The binder, an antibody Fv, covered a patch of helices and loops on the molybdopterin synthase sulfur carrier subunit from Gammaproteobacteria. On this surface a helical arginine lay near a hydrophobic pair of loop residues, phenylalanine and leucine, with polar and acidic side chains around them.

Target sequence: MALVCFNASLEKHAGCANLTVAAQNYRALLEELTQRLPQLTQEVLTPLALVIDGEIVQEPFLADFSADAELHFIEKIAAG

Starting binder: VH: QVQLQESGAGLVKPSETLSLTCGVAGGSISRNLWSWIRQPPGKGLEWIGEISRAGITYYNPSLKSRVTISVDTSKSQFSLKLSSVTAADTAVYYCARLEQLSGKNISFDYWGQGTLVTVSS VL: DIQMTQSPSILSASVGDRVTITCRASQSISSWLAWYQQKPGKAPTLVIYDATSLYSGVPSRFSGTESGTEFTLTISSLQPDDFATYYCQQIFALAPTFGQGTKLEIK

Here is the predicted structure of the unmutated complex.
């Protein structure tokens, strides 16, 4: 199962520092996280970039990842 | 231009397996998400499922127990198998590409022409 | 499950008319809505994505709006080529769902 690691800001919404997920793509990840952690909403998550095994994906809607991936959410780089 | 075309048998007997292939031309299968969508005659559209180039699948929960989608990137093809069919599975079957447009949300931007599959004794 | 309810089911109009088709989501879906046009015997084609963005090659007489959970497709001056069935579709949930369709008939 993939591991989601939360930064301090997200940890306040999630109530945990990390969570294992069955999801293997971004849309499935949003659905699983928001169902399991109701205070962690799509409005909080969708503005963020997804880091997949250290690679930053600024627009992750089509992203998939392995069952063993390590996932982080970070602020997007401002585009102007 | 990306072009998609469905192929397979147009008549399937009840309790048997419906099997279709979508050929992808004019582009690479390697980056997009690929879906099967069906439309019973005179009715609306129903998403069946999707597959990525890595073979990661997600299925409509109402069909999940009967659906298998697979991909062959070397042939630029993906396929649908729907087991244990009934007359309710009679529909036009479309393959479609799911793509993110202009850095915004995702949509089905290219569709195959569709193929009618009839389930009849 | 996110239900998409279209209205009207059938719309009759004349060439040159302004027409509006409405789609309502059973819950918030943000802007994650698309509109498709389908002519008889043909596959659907994308008209609007992200609720309001016009797909490449679609005539400028087509436009989309959103307000809360209500979305509209408007054709500002109806042309004969616009006779078709129109579907809205959400992609907010992992499993996309479509409205039941609106058949636009030109008098």
């Amino acid at each position: 199962m993939a591991l989601v690691c939360f930064n301090a800001s997200l940890e306040k919404h999630a109530g945990c520092a990390n969570l294992t997920v069955a999801a293997q793509n971004y849309r499935a990840l949003l659905e699983e996280l928001t169902q399991r952690l109701p205070q962690l909403t799509q409005e909080v998550l969708t503005p963020l970039a997804l880091v997949i095994d250290g690679e930053i994906v600024q627009e992750p809607f089509l992203a998939d990842f392995s069952a063993d991936a390590e996932l982080h959410f970070i602020e997007k780089i401002a585009a102007g | 231009q990306v072009q998609l075309q469905e192929s397979g048998a147009g008549l399937v007997k009840p309790s048997e397996t419906l099997s279709l292939t979508c050929g992808v031309a004019g582009g690479s299968i390697s980056r997009n998400l690929w879906s099967w969508i069906r439309q019973p005659p005179g009715k609306g559209l129903e998403w069946i499922g999707e597959i990525s180039r890595a073979g990661i699948t997600y299925y409509n929960p109402s069909l999940k127990s009967r659906v298998t989608i697979s991909v062959d990137t070397s042939k630029s093809q993906f396929s649908l198998k729907l087991s244990s069919v009934t007359a309710a599975d009679t529909a036009v079957y479309y393959c479609a590409r799911l793509e993110q447009l202009s850095g915004k949300n995702i949509s089905f931007d290219y569709w195959g022409q569709g193929t009618l599959v009839t389930v009849s004794s | 499950d996110i239900q998409m309810t279209q209205s009207p089911s059938i719309l009759s109009a004349s060439v040159g008319d302004r027409v509006t088709i409405t789609c309502r989501a059973s819950q918030s879906i943000s802007s994650w809505l698309a509109w498709y046009q389908q002519k008889p015997g043909k596959a659907p084609t994308l008209v609007i994505y992200d609720a309001t963005s016009l797909y490449s090659g679609v005539p400028s007489r087509f436009s989309g709006t959103e307000s809360g959970t209500e979305f509209t497709l408007t054709i500002s001056s109806l042309q004969p080529d616009d006779f078709a069935t129109y579907y809205c579709q959400q992609i907010f949930a992992l499993a996309p769902t479509f409205g039941q369709g609106t058949k636009l008939e030109i008098k």

All structures and outcomes came from computation, and none was measured in an experiment. Each mutant was built on and compared with the template, the best design up to that point. Binder residues are marked heavy or light, and numbering runs sequentially along each chain.

## Heavy Gln100Met

Heavy Gln100, in CDR-H3, lay against target Phe61 and Leu62. In terms of predicted binding, Gln100Met was a step backward from the template and was dropped. The mutant could not be placed reliably on the target. The glutamine's amide may have mattered despite its hydrophobic neighbours.

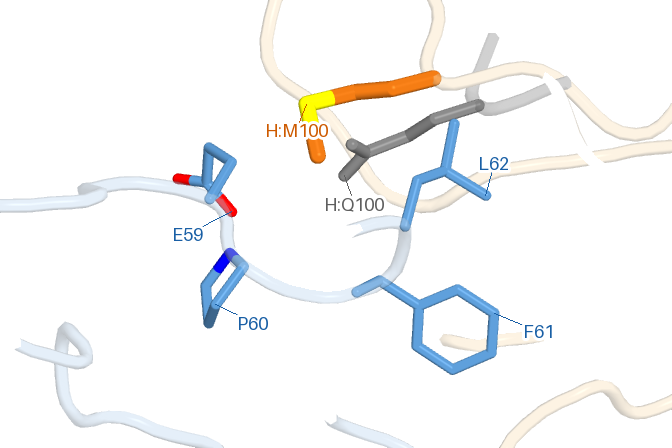
Heavy Gln100Met is shown with the old side chain gray, the new one orange, and target Glu59, Pro60, Phe61 and Leu62 blue. Throughout, dashed lines are the polar contacts of just the one model drawn; the text follows the consensus of the predictions, so the two can differ.

## Heavy Tyr58Asn

Heavy Tyr58, in CDR-H2, hydrogen-bonded to the target's Gln24 backbone and rested on its Asn25 and Ala28. Set against the template, Tyr58Asn was predicted to bind better and was carried forward. The asparagine only grazed target Asn25 and Ala28, and heavy Glu50 lost its hydrogen bond to the former. However, heavy Ile56, Leu98 and Ile106 gained contacts with target Asn25, Arg27 and Phe61, respectively. Removing the ring probably let the loops settle closer.

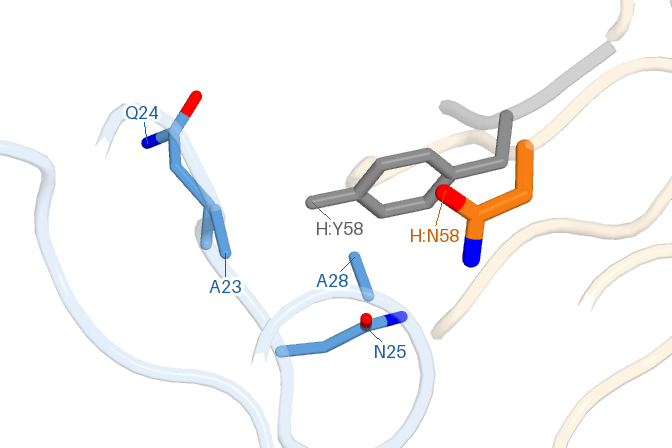
Heavy Tyr58Asn is shown with target Ala23, Gln24, Asn25 and Ala28.

## Heavy Ile56Lys

Heavy Ile56, in CDR-H2, touched target Gln24, Asn25 and Asp64. The Ile56Lys mutant was expected to bind far less avidly than the template and was discarded. No dependable complex emerged. Although lysine can pair with aspartate, compact nonpolar packing apparently mattered more here.

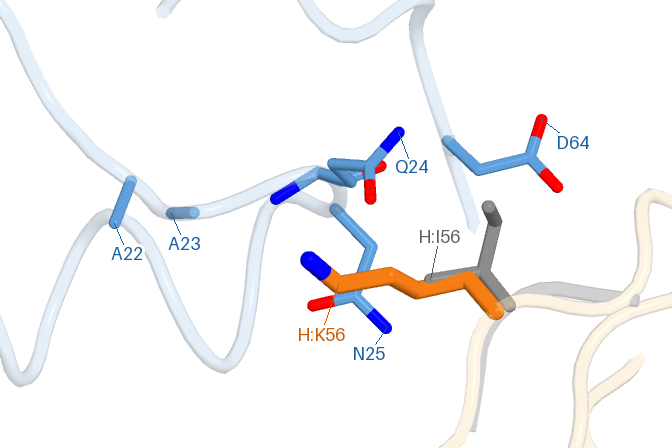
Heavy Ile56Lys is overlaid on the template's pose, with target Ala22, Ala23, Gln24, Asn25 and Asp64.

## Heavy Ala54Asn

The binder was altered by heavy Ala54Asn in CDR-H2, where alanine had scarcely reached target Asp64. Its modelled grip was thereby tightened, and the mutant became the template. The asparagine packed against target Asp64 and hydrogen-bonded to it, while heavy Asn58 gained a hydrogen bond to target Asn25. Giving the carboxylate another donor likely explained the gain.

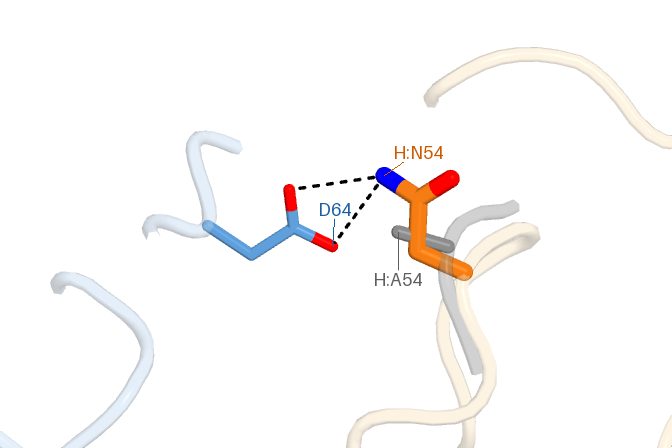
Heavy Ala54Asn is shown with target Asp64.

## Heavy Asn54Ala and light Leu94Asn

This mutant reverted heavy Asn54, a partner of target Asp64, and replaced light Leu94 in CDR-L3. The leucine had covered target Arg27, Ala28 and Glu31, its backbone hydrogen-bonding to the arginine. Benchmarked against the template, the pair ranked far lower for predicted binding and was dropped. Its placement was uncertain. The reversion undid a favourable edit, and the polar replacement may have packed poorly on the helix, but their shares could not be separated.

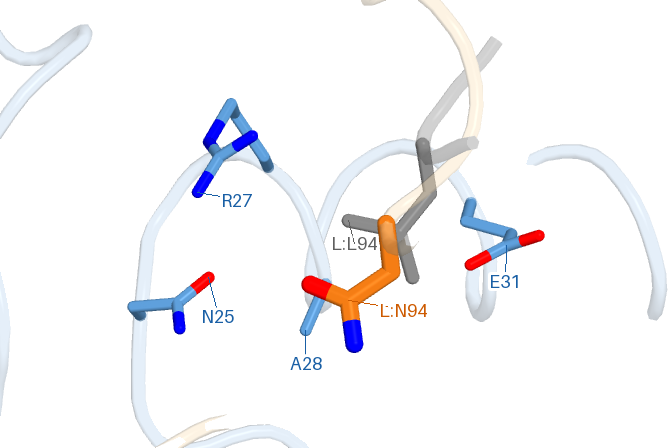
Light Leu94Asn is shown with target Asn25, Arg27, Ala28 and Glu31.

## Heavy Ile56Phe

Phenylalanine replaced heavy Ile56, which sat against target Gln24, Asn25 and Asp64. For computed binding, this was a large step backward, and the template stood. The ring touched target Ala23, Gln24, Asn25 and Ala28 but not Asp64. Heavy Ser52 and Asn58 lost their hydrogen bonds to target Asp64 and Asn25, respectively, and light Leu94 left target Ala28, suggesting that the bulk disturbed its neighbours.

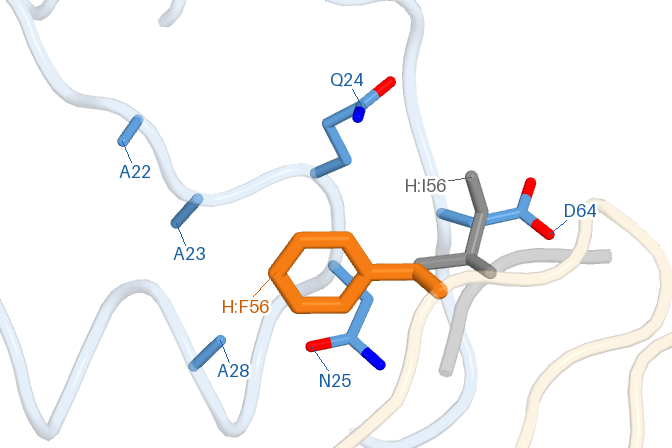
Heavy Ile56Phe is shown with target Ala22, Ala23, Gln24, Asn25, Ala28 and Asp64.

## Heavy Phe108Leu

Heavy Phe108, in CDR-H3, had no lasting contact with the target. Compared with the template, Phe108Leu came out far worse in predicted binding and was set aside. Leucine made no steady contact either, yet heavy Asn58 lost its hydrogen bond to target Asn25, and light Ile91 and Phe92 parted from target Arg27 and Glu43, respectively. The ring may have supported the loops or the pairing of the two chains.

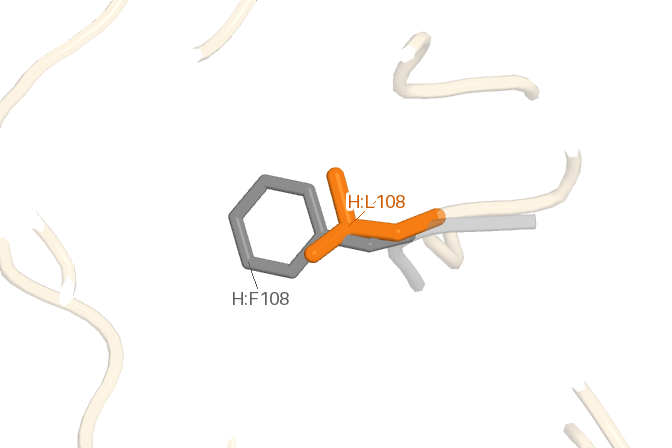
Heavy Phe108Leu is shown, with no target residue near enough to draw.

## Heavy Ile56Asn

Asparagine replaced heavy Ile56 beside target Gln24, Asn25 and Asp64. The mutant was expected to bind much less avidly than the template and was not kept. Of the three contacts, only target Asp64 remained, and light Phe92 also lost target Glu43. With the lysine and phenylalanine results, this suggested a need for a medium-sized aliphatic side chain.

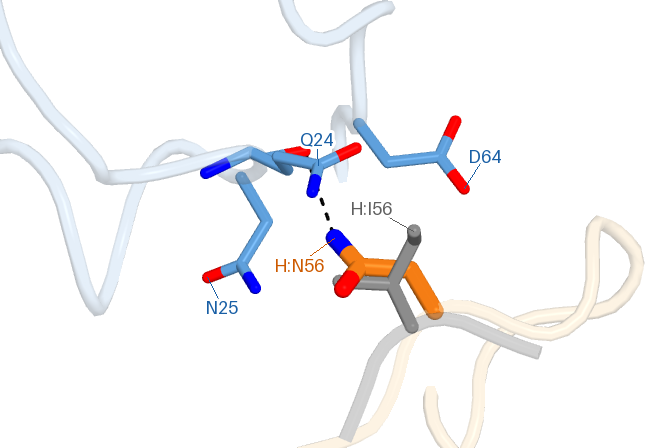
Heavy Ile56Asn is shown with target Gln24, Asn25 and Asp64.

## Heavy Ile106Leu

Heavy Ile106Leu altered a CDR-H3 residue that leaned on target Phe61. The modelled grip stayed about as it was, so the template was retained. Leucine reached target Arg27, Phe61 and Leu62, while heavy Glu50 stopped packing against that arginine. The gains and the loss may have cancelled.

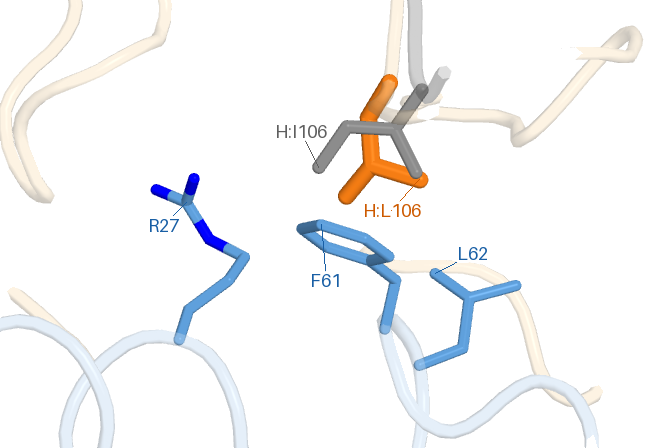
Heavy Ile106Leu is shown with target Arg27, Phe61 and Leu62.

## Heavy Leu98Glu

Heavy Leu98, in CDR-H3, rested against target Arg27. Benchmarked against the template, Leu98Glu ranked far lower for computed binding and was rejected. No trustworthy pose was obtained. Burying a charge near target Phe61 and Leu62 plausibly cost more than a salt bridge to the arginine could repay.

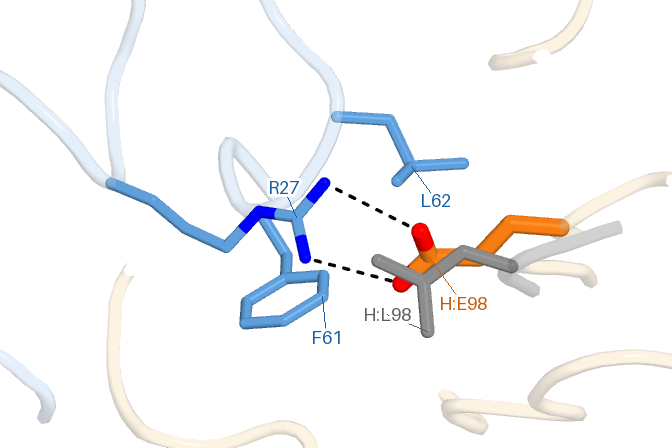
Heavy Leu98Glu is shown with target Arg27, Phe61 and Leu62.

## Heavy Leu98Trp

The same heavy Leu98, beside target Arg27, was changed to tryptophan. In predicted binding this was a major setback from the template, and leucine stayed. The complex could not be modelled with confidence. The indole was probably too large, so both replacements pointed to a confined, nonpolar space.

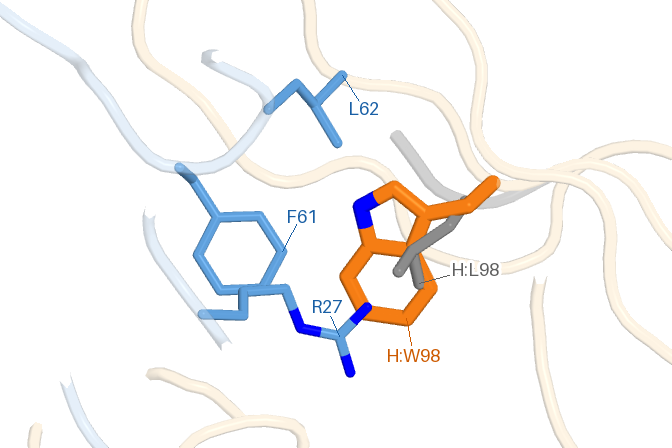
Heavy Leu98Trp is shown with target Arg27, Phe61 and Leu62.

## Heavy Asn58Thr and light Trp32Glu

Heavy Asn58 hydrogen-bonded to target Asn25, and light Trp32, in CDR-L1, lay on target Thr46 and Phe61. Against the template, the double mutant was computed to bind far worse and was dropped. It had no reliable pose. Losing the amide, exchanging an aromatic face for a charge, or both could have been responsible.

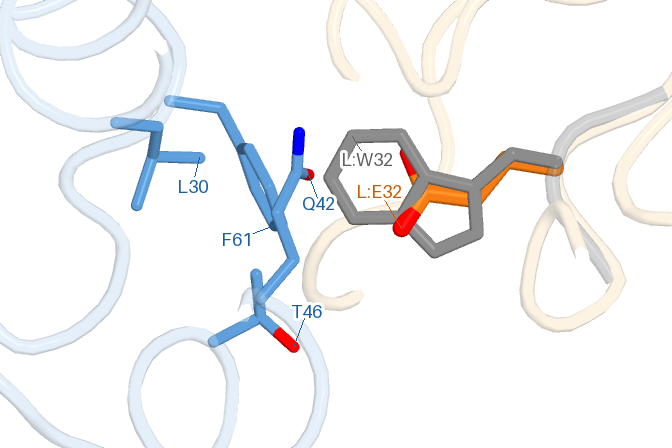
Light Trp32Glu is overlaid on the template's pose, with target Leu30, Gln42, Thr46 and Phe61.

## Light Pro96Phe

Light Pro96, in CDR-L3, only brushed target Arg27. The Pro96Phe mutant was expected to bind more avidly than the template and replaced it. The ring packed against that arginine, which also gained a hydrogen bond with the backbone of light Ala93. Heavy Leu98 shifted from target Arg27 to Leu62, and light Ile91 and Phe92 lost target Arg27 and Glu43, respectively. The ring probably filled a gap, perhaps adding a cation–π interaction.

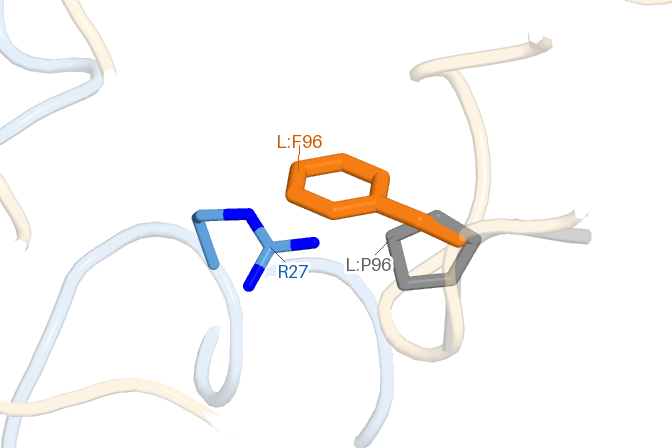
Light Pro96Phe is shown with target Arg27.

## Heavy Arg31Ser

The binder was altered by heavy Arg31Ser in CDR-H1, where arginine made glancing contact with target Leu62. Its predicted grip was essentially unchanged, and the edit was not adopted. Serine touched that leucine just as lightly, consistent with a peripheral position.

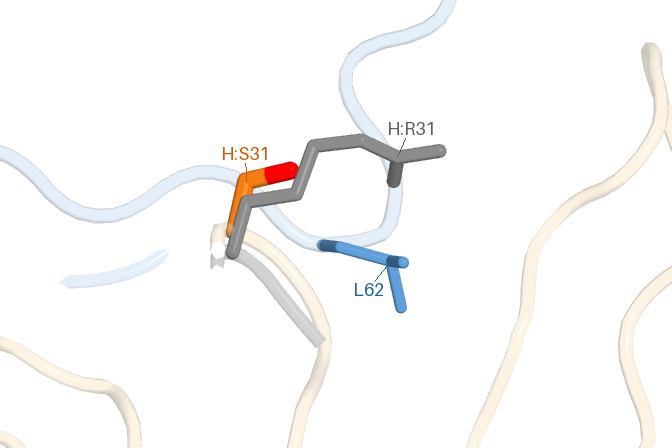
Heavy Arg31Ser is shown with target Leu62.

## Heavy Glu50Asp

Heavy Glu50, in CDR-H2, packed against target Arg27 and formed a salt bridge with it. Relative to the template, Glu50Asp ranked much lower for predicted binding and was discarded. The salt bridge survived without the packing. Light Ala93 also lost its bond to the arginine, and heavy Asn54 no longer packed against target Asp64. Glutamate's reach apparently mattered beyond its charge.

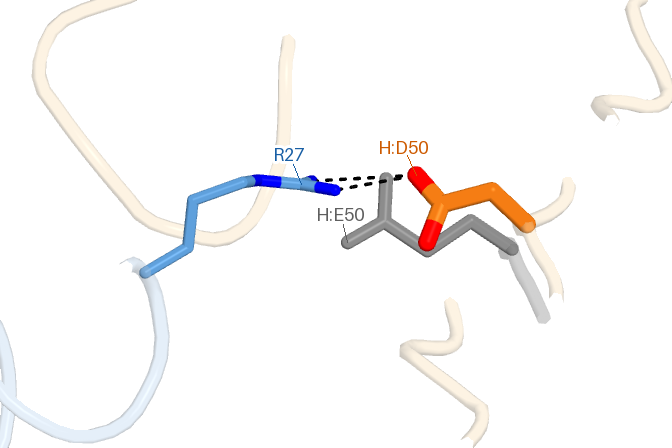
Heavy Glu50Asp is shown with target Arg27.

## Light Leu94Asp

Light Leu94 lay against target Arg27 and Glu31, with a backbone hydrogen bond to the arginine. In terms of modelled binding, Leu94Asp was a large step down from the template and was not kept. No convincing arrangement was found. Aspartate presumably gave up hydrophobic packing and was repelled by target Glu31.

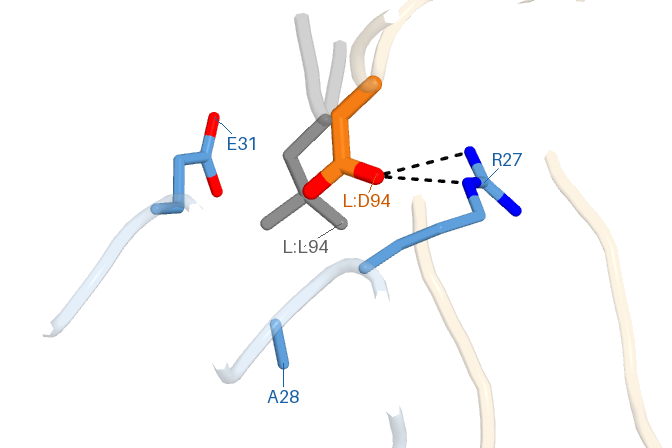
Light Leu94Asp is shown with target Arg27, Ala28 and Glu31.

## Heavy Gly103Tyr and light Phe92Glu

Heavy Gly103, in CDR-H3, hardly met target Glu59, while light Phe92, in CDR-L3, held target Gln42 through packing and its own backbone hydrogen bond. Compared with the template, the double mutant was predicted to bind better, and both edits were kept. The tyrosine hydrogen-bonded to target Thr46 and lay against it and Pro47, while the glutamate preserved both interactions with target Gln42. Target Phe61 now touched light Phe96 instead of light Trp32. The tyrosine's added contacts offered a plausible explanation, but neither edit was tested alone.

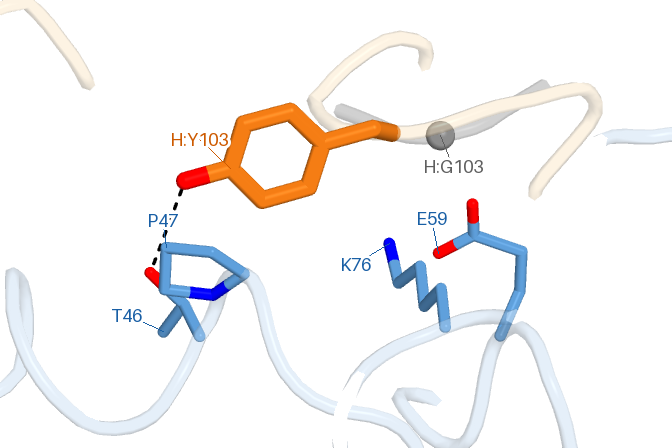
Heavy Gly103Tyr is shown with target Thr46, Pro47, Glu59 and Lys76.

## Heavy Leu33Val

Heavy Leu33, in CDR-H1, contacted target Leu62. The Leu33Val mutant was expected to bind far less avidly than the template and was rejected. Valine still touched target Leu62, and light Trp32 regained target Phe61. However, heavy Glu50, heavy Leu98 and light Glu92 lost packing with target Arg27, Phe61 and Gln42, respectively. The shorter, β-branched side chain may have shifted how the whole binder sat.

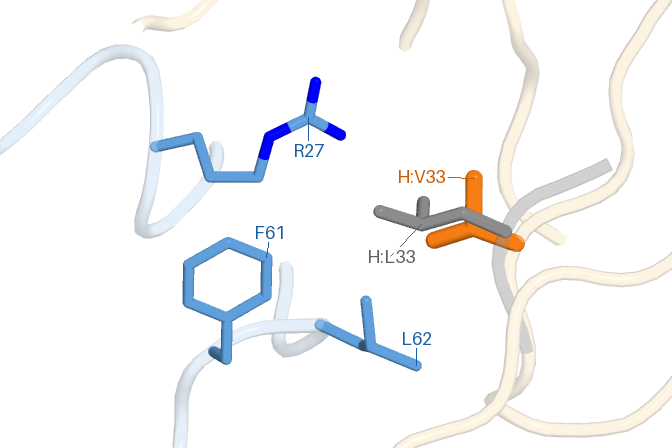
Heavy Leu33Val is shown with target Arg27, Phe61 and Leu62.

## The final design and the target's preferences

The best design carried heavy Ala54Asn, Tyr58Asn and Gly103Tyr with light Phe92Glu and Pro96Phe. It was predicted to bind far better than the starting binder, and its interface was modelled with confidence.

Final binder: VH: QVQLQESGAGLVKPSETLSLTCGVAGGSISRNLWSWIRQPPGKGLEWIGEISRNGITNYNPSLKSRVTISVDTSKSQFSLKLSSVTAADTAVYYCARLEQLSYKNISFDYWGQGTLVTVSS VL: DIQMTQSPSILSASVGDRVTITCRASQSISSWLAWYQQKPGKAPTLVIYDATSLYSGVPSRFSGTESGTEFTLTISSLQPDDFATYYCQQIEALAFTFGQGTKLEIK

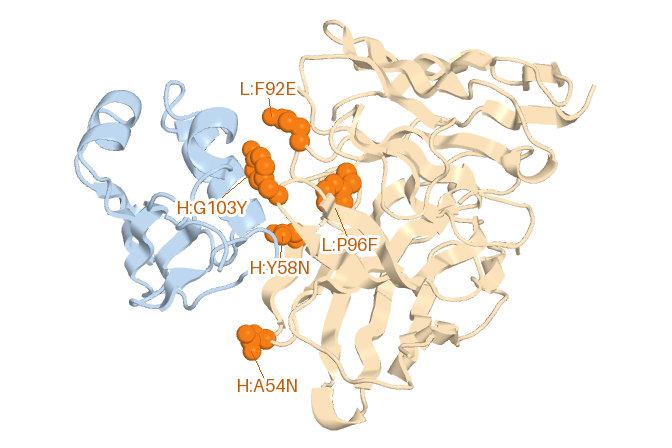
The final complex is shown with the target pale blue, the binder pale orange, and side chains that differ from the start as orange spheres.

The predictions favoured surrounding target Arg27 with a glutamate at heavy 50, an aromatic ring at light 96 and the backbone of light Leu94, whose side chain covered target Ala28 and Glu31. Target Phe61 and Leu62 were best met by leucines at heavy 33 and 98, glutamine at heavy 100, which hydrogen-bonded to the Phe61 backbone, and isoleucine or leucine at heavy 106. Small hydrogen-bonding residues suited the polar edge, with heavy Ser52 and Asn54 on target Asp64, heavy Asn58 on target Asn25, and the nonpolar heavy Ile56 between them. Heavy Tyr103 and light Glu92, at target Thr46 and Gln42, were favoured as a pair.

The predictions argued against charge at heavy 56, heavy 98 or light 94, aromatic bulk at heavy 56 or 98, a small polar residue at heavy 56, and shorter side chains at heavy 33 or 50. They also favoured keeping heavy Phe108, although it made no steady contact with the target.